Biochemist: The target is an ArsR family transcriptional regulator from Thermoprotei: MVKIKIEDVLPSGERISITLEGREVNKRRIMQILDLLKIMGSPPSFKEEKLGETIWRIIVENYGDGSWFTSRELLLSLERELGINVKLNTVATYLLRFYRRGLLERDKVSGYGIKYRLKAFSTTLT

The starting minibinder is: QLLRVEFKSSKLTKEEYKEKFERLKERLKKGNEKEKARIFLEFVAAALGILAPNLLSSVPLEKVSNKKVNYYGILDRIEDYVFN

This is the structural model for those sequences.
């Protein structure tokens, strides 16, 4: 019977530990735990490509029924669901890109801003 | 505050683990910050169940800051590591 405990401090300042217990605690298992800790210690940046995929998923999940939405409404959903701060103009830039790709419809009403919705029968990006 | 998740290796198939991961990701989208941290620990415990079958695991987390964490991005990377 072997018990192993590996502790680390994540870049966010949180303390995490992983405890494994059993007869098959060996070098390979320890290396796997260390690999997991490296992954957790290096959270991905919200790079443009990954952020774009995330924004698209939230659009489909929250507005997949064809409801109209604004950049501000989408920003609030992103902040609530992801717990991150994304600038409004960043969200607006992604919405414009999706519109130019033919994935969204846009309605620009003078003085009221821009609203977007999914095009009927649009498919997910591949 | 200390959060703790315990996990025993189970008889789940690889497909059942993948479904569990997808459900955890969906729950992550709707949780408050405490629930997100718990879901993250559940995900890590499930990953350990795949990597180290036949072992008992425990994953405590002590929150010492209010910093927001990109849990969703971390889950994707863990899933990639576990399955390939």
């Amino acid at each position: 019977m072997v018990k192993i405990k590996i502790e680390d401090v994540l870049p966010s300042g949180e303390r995490i530990s992983i405890t494994l217990e059993g007869r098959e605690v060996n070098k390979r298992r320890i290396m796997q735990i260390l690999d997991l800790l490296k992954i957790m210690g290096s959270p991905p940046s919200f790079k443009e490509e990954k952020l774009g995929e995330t924004i698209w998923r939230i659009i489909v999940e929250n507005y997949g029924d064809g409801s109209w939405f604004t950049s501000r409404e989408l920003l609030l959903s992103l902040e609530r669901e992801l717990g991150i701060n994304v600038k409004l103009n960043t969200v607006a830039t992604y919405l414009l890109r999706f519109y130019r790709r033919g994935l969204l419809e846009r309605d620009k009403v003078s003085g009221y801003g821009i609203k977007y919705r999914l095009k009927a029968f649009s498919t997910t990006l591949t | 505050q200390l959060l703790r998740v315990e996990f025993k290796s189970s008889k789940l198939t690889k497909e059942e683990y993948k479904e569990k991961f997808e459900r955890l990701k969906e729950r992550l989208k709707k949780g408050n910050e405490k629930e997100k941290a718990r879901i993250f620990l559940e995900f890590v415990a499930a990953a350990l169940g795949i990597l180290a079958p036949n072992l008992l695991s425990s994953v405590p987390l002590e929150k010492v800051s209010n910093k927001k964490v990109n849990y969703y991005g971390i889950l994707d990377r863990i899933e990639d590591y576990v399955f390939n």

Structural biologist: Every structure and binding change here comes from a computational model, not from measurement.

Biochemist: The first round makes replacements S57I and P60E in the binder's second strand. S57 grazes target T19 and L20; P60 rests on target S17, sharing a backbone hydrogen bond. What is the predicted consequence?

Structural biologist: Greatly enhanced binding is predicted, making this the running best. I57 packs against target L20, while E60 keeps the backbone bond. Isoleucine suits strands and proline generally does not, so either replacement could be responsible.

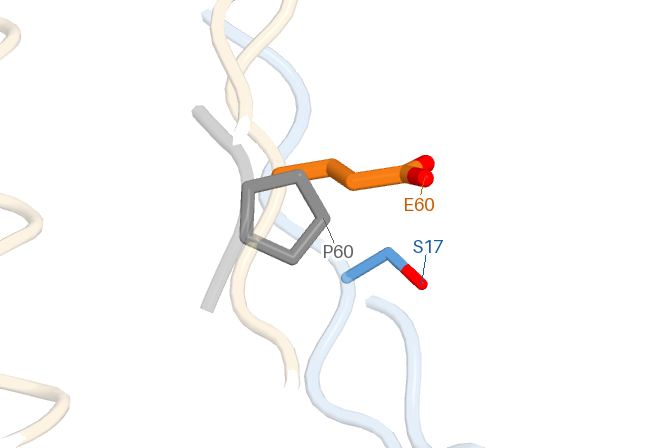
P60E beside target S17, with the old side chain gray, the new one orange and the target residue blue. Throughout, dashed lines are the polar contacts of just the one model drawn; a bond that most other predictions lack is treated as absent in the text.

Biochemist: Binder L51, in helix two, touches target Q32 and makes a backbone hydrogen bond to R29. Binder loop residue L55 contacts target L20, E21, G22, E24 and V25. If we introduce L51I and L55I, should we expect improvement?

Structural biologist: No, expect a decline, so both are dropped. I51 loses the bond to target R29, and I55 loses target G22 and E24. Isoleucine's branching near the backbone may suit the helix poorly, though neither replacement is isolated.

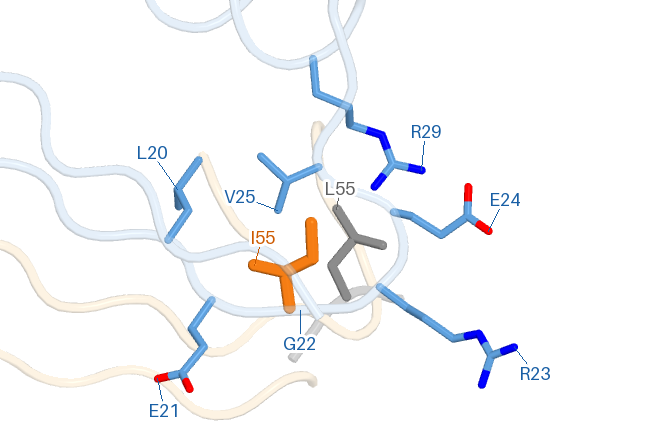
L55I with target L20 through V25 and R29.

Biochemist: In the binder's loops, A52 brushes target R29 and V64 lies against target E14. With A52W and V64Y, would it hold on more firmly?

Structural biologist: No, less firmly in the model, and the running best stands. W52 reaches target L20, V25, R29 and I33, but binder L55 loses target E21 and V25, and Y64 hardly meets target E14. The bulky tryptophan may crowd its neighbour, although tyrosine could contribute.

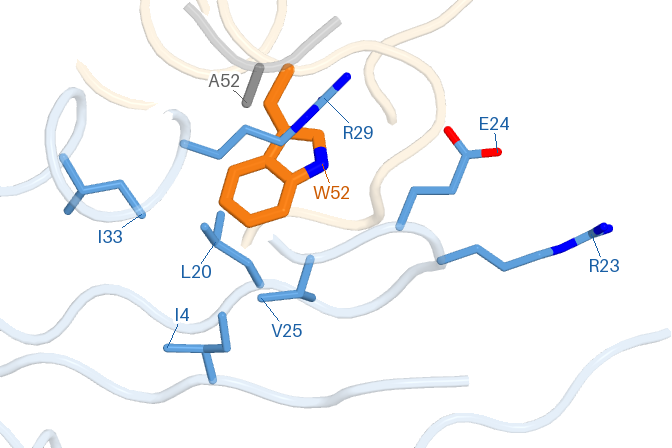
A52W among target L20, V25, R29 and I33.

Biochemist: Binder loop residue V69 sits against target S12. Does V69T reduce affinity?

Structural biologist: No, predicted affinity stays about level, and it is not adopted. T69 only skims target S12 and E14, suggesting that valine's contact contributes little.

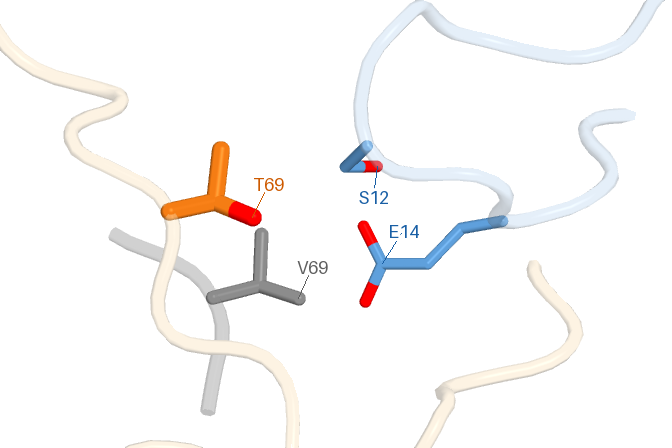
V69T near target S12 and E14.

Biochemist: Binder L48, in helix two, packs against target I18 and L36. Summarise the consequence of L48A.

Structural biologist: Enhanced predicted binding, and a new running best. Alanine scarcely reaches target I33 and L36, but binder V44, L51 and A52 gain contacts with target I18, I33 and R29, respectively. Some strand packing is lost, yet the smaller side chain probably lets the helix settle better.

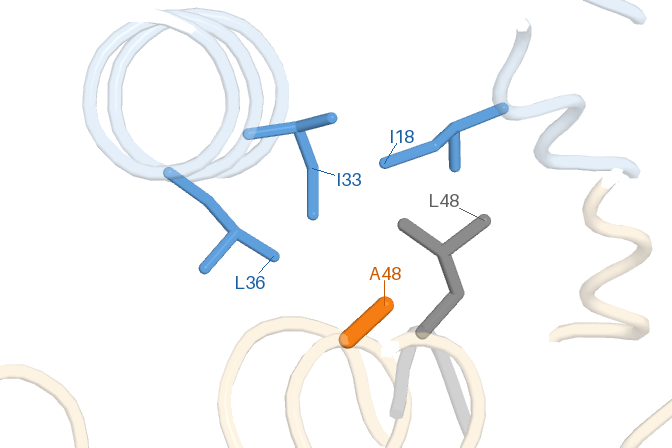
L48A facing target I18, I33 and L36.

Biochemist: Binder strand residue S58 pairs its backbone with target T19. Should we expect S58E to improve things?

Structural biologist: No, expect no meaningful change; serine stays. E58 makes the same hydrogen bond, which presumably depends little on the side chain.

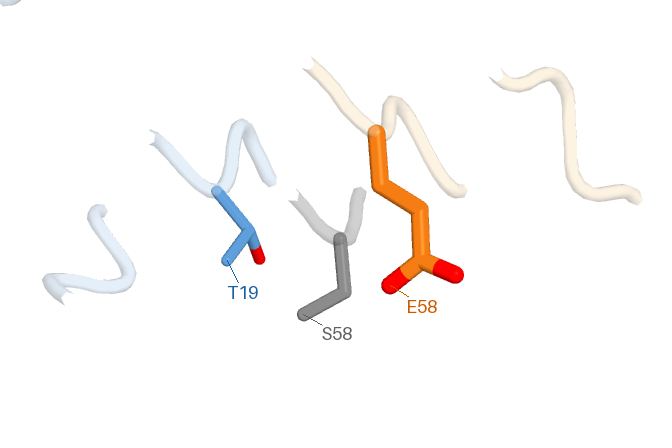
S58E opposite target T19.

Biochemist: Binder A52 now touches target R29, and binder E60 forms a salt bridge with target K5. Would A52R with E60R give a firmer hold?

Structural biologist: No, the modelled hold is far weaker, and both are discarded. R52 lies near target R29 and R60 near target K5, replacing the salt bridge with like charges. Binder P53 also loses its contacts with target R29. Repulsion is the likely cause, though each arginine's share is unknown.

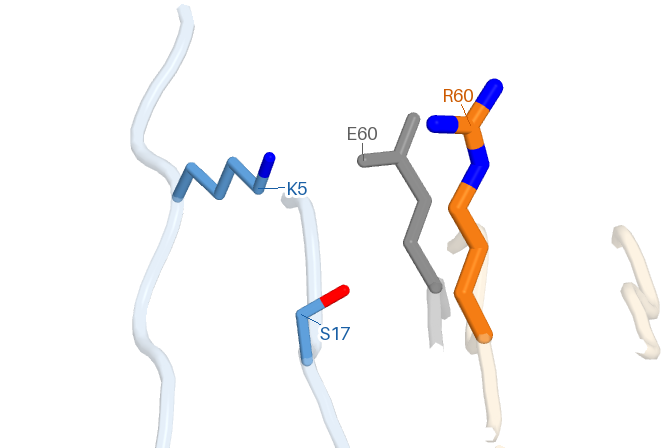
E60R with target K5 and S17.

Biochemist: Binder L55 contacts target E21, G22, E24 and V25, while E60 bonds to target K5 and S17. Does L55V with E60S reduce affinity?

Structural biologist: No, computed affinity is much the same, and neither is kept. V55 trades target G22 for L20. S60 loses the salt bridge but adds a hydrogen bond to target S17, and binder N54 gains one to target E24. These exchanges may balance.

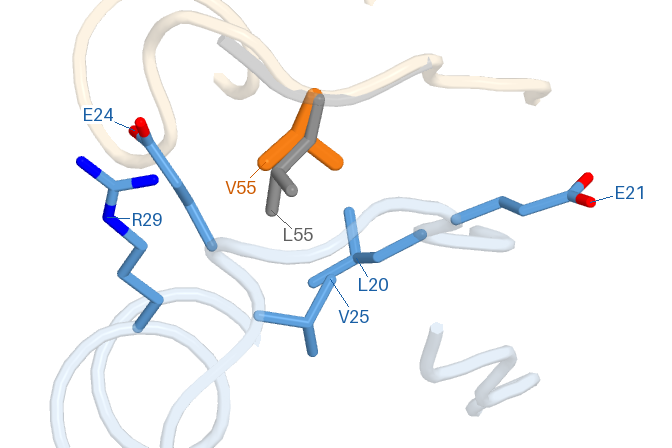
L55V near target L20, E21, E24 and V25, with the old binder laid onto the new pose.

Biochemist: Binder L41, in helix two, grazes target I16; V64 touches target E14 and makes a backbone hydrogen bond to it. What follows from L41S and V64I?

Structural biologist: Essentially unaltered predicted binding, so the running best remains. S41 has no steady target contact, and I64 preserves both interactions. Position 41 seems peripheral, and isoleucine is a conservative substitute for valine.

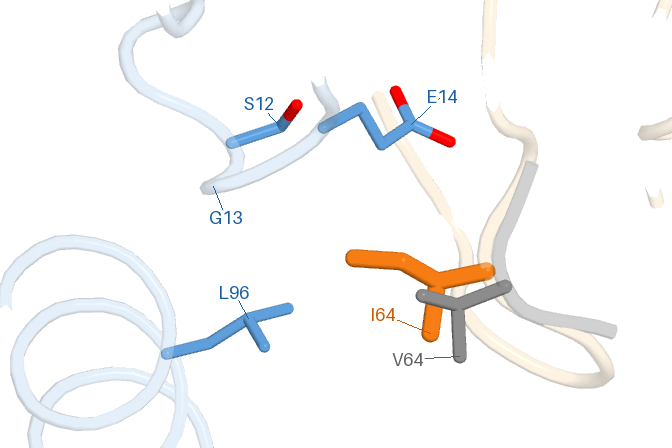
V64I near target S12, G13 and E14, with the old binder overlaid on the new pose.

Biochemist: Binder Y81, in helix three, lies against target D35 and I39 and hydrogen-bonds to D35. If we introduce Y81F, should the binder improve?

Structural biologist: No, expect little difference, and it is not carried forward from this round. F81 loses the hydrogen bond, keeps the packing and adds target L36. The ring apparently matters more than the hydroxyl.

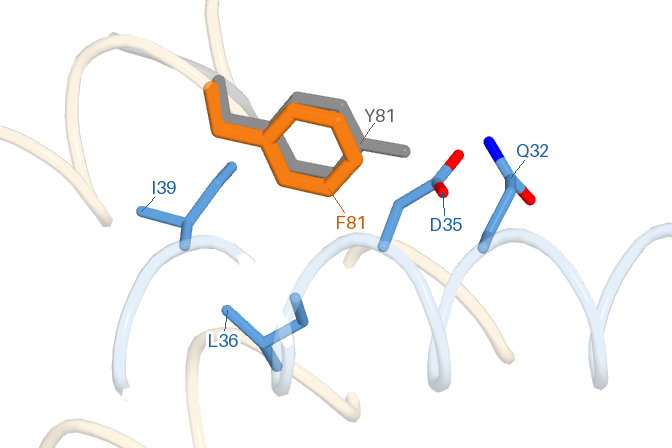
Y81F against target D35, L36 and I39, with the old binder superimposed on the new pose.

Biochemist: Binder S58 still pairs with target T19, and V69 touches target S12. Would S58E and V69T together grip more firmly?

Structural biologist: No, about as firmly as before by prediction, so the pair is set aside. E58 retains the backbone bond; T69 touches target S12 and hydrogen-bonds to E14. That new bond may merely replace one with water.

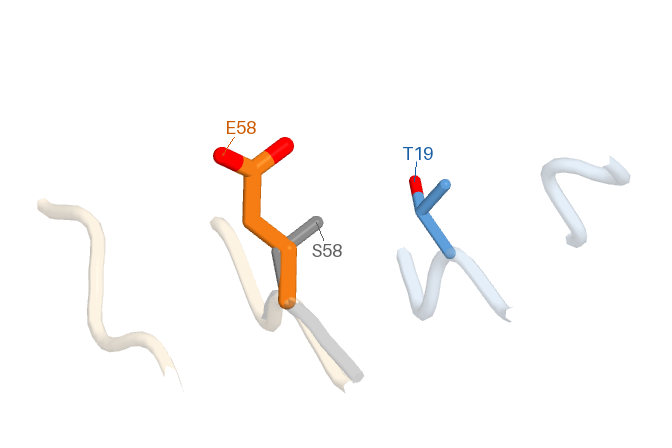
S58E beside target T19, with the old binder laid onto the new pose.

Biochemist: Binder A52 rests on target R29, and E60 engages target K5 and S17. Does A52V with E60D lower affinity?

Structural biologist: No, expected affinity hardly moves, and the running best is unchanged. V52 adds target I33, though some neighbouring packing disappears. The shorter D60 keeps the backbone bond but loses the salt bridge. Gains may offset losses, or that bridge may be worth little.

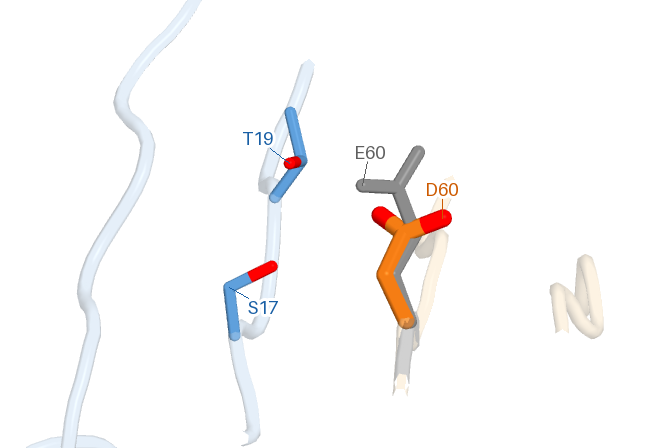
E60D near target S17 and T19, with the old binder overlaid on the new pose.

Biochemist: Next come S58E, I74Y and Y81F. Binder S58 pairs with target T19; in helix three, I74 touches target M40, and Y81 contacts target D35 and I39. Summarise the consequence.

Structural biologist: Binding is predicted to strengthen, and all three enter the running best. E58 keeps its pairing, F81 again trades its hydrogen bond for target L36, and Y74 spans target M40 and P44. Binder N70 gains target P44, while binder G73 and R77 hydrogen-bond to the backbones of target S45 and P43. Since S58E and Y81F are each neutral alone, I74Y probably leads by engaging this target loop, though the combination may matter.

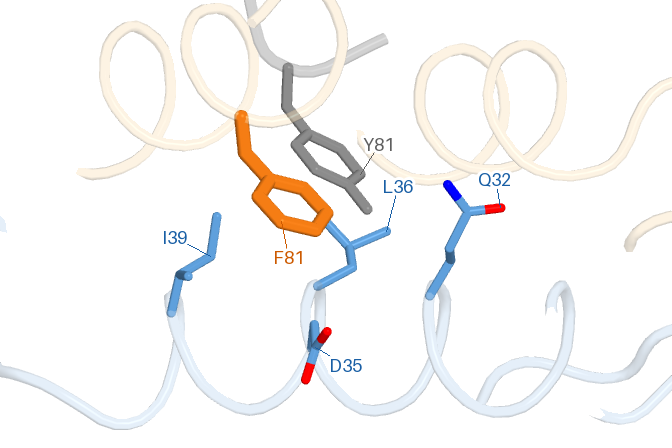
Y81F alongside target Q32, D35, L36 and I39.

Biochemist: Binder L55 contacts target E21, G22, E24 and V25, and binder strand residue E62 pairs with target R15. Should we expect a gain from L55V and E62V?

Structural biologist: No, expect no real change; neither is retained. V55 again exchanges target G22 for L20, and V62 keeps the backbone bond while packing against target R15. With the strand pairing intact, both positions seem to tolerate valine.

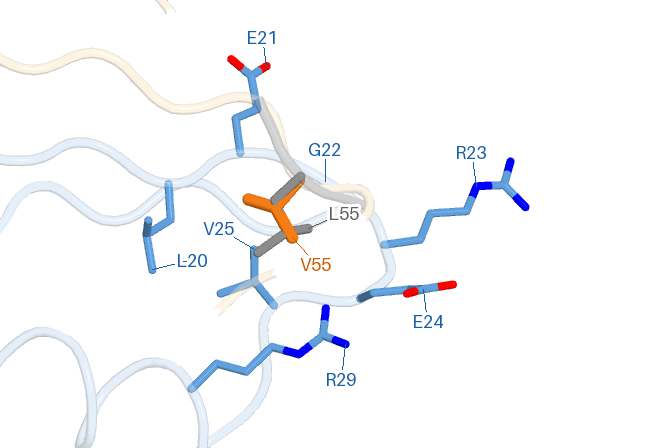
L55V with target L20 through V25 and R29.

Biochemist: Binder I78, in helix three, nestles against target L36 and M40. Would I78L tighten the hold?

Structural biologist: No, the predicted hold is about as firm, so isoleucine stays. L78 keeps both contacts and adds target I39. Either side chain probably covers this hydrophobic patch adequately.

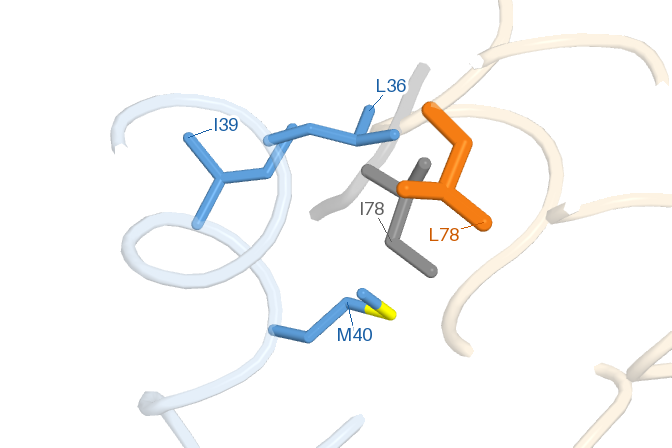
I78L against target L36, I39 and M40.

Biochemist: Binder V64 packs against target E14 with a backbone hydrogen bond, and V69 touches target S12. Does V64E with V69T reduce affinity?

Structural biologist: No, modelled affinity stays about the same, and neither is adopted. E64 largely loses target E14, while T69 gives up target S12 and hydrogen-bonds to E14. These loop contacts appear minor or interchangeable.

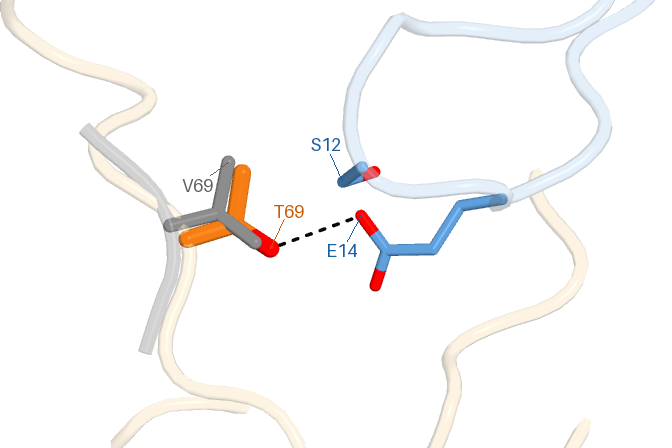
V69T beside target S12 and E14.

Biochemist: Which design is best overall?

Structural biologist: The one carrying L48A, S57I, S58E, P60E, I74Y and Y81F. Its interface is confidently modelled, and it is predicted to bind far better than the start: QLLRVEFKSSKLTKEEYKEKFERLKERLKKGNEKEKARIFLEFVAAAAGILAPNLLIEVELEKVSNKKVNYYGYLDRIEDFVFN

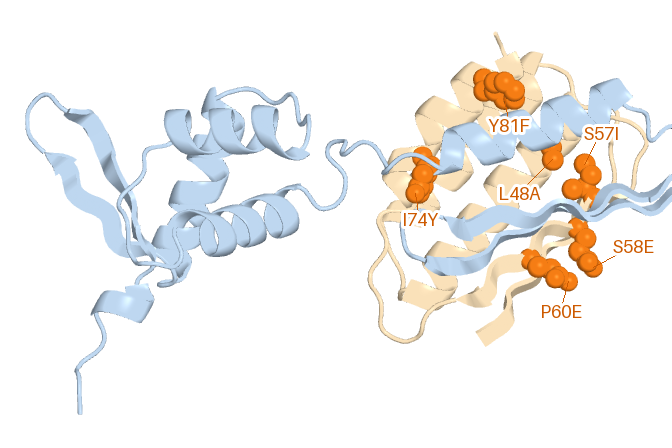
The final complex, with the target pale blue, the binder pale orange and the changed side chains as orange spheres.

Biochemist: What does this target want from a binder?

Structural biologist: The predictions favor a strand whose backbone at binder positions 56, 58, 60 and 62 pairs with target E21, T19, S17 and R15. Isoleucine at 57 with glutamate at 60 suits that strand, although serine or aspartate at 60 is tolerated in the combinations tried. Hydrophobic binder V59 and L61 cover target I16, and positive binder K63 meets target E14.

They also favor hydrophobic cover for target I33, L36, I39 and M40, supplied by binder V44, L51, isoleucine or leucine at 78, and an aromatic ring at 81. Binder position 48 does better with small alanine than leucine, while tyrosine at 74 appears to extend the interface toward target P44, beside the hydrogen bonds from binder R77.

They argue most strongly against arginines at binder 52 and 60, which face target R29 and K5. The pairs A52W with V64Y and L51I with L55I are also best avoided, so the safer predicted choices are a small side chain at 52 and leucine at 51.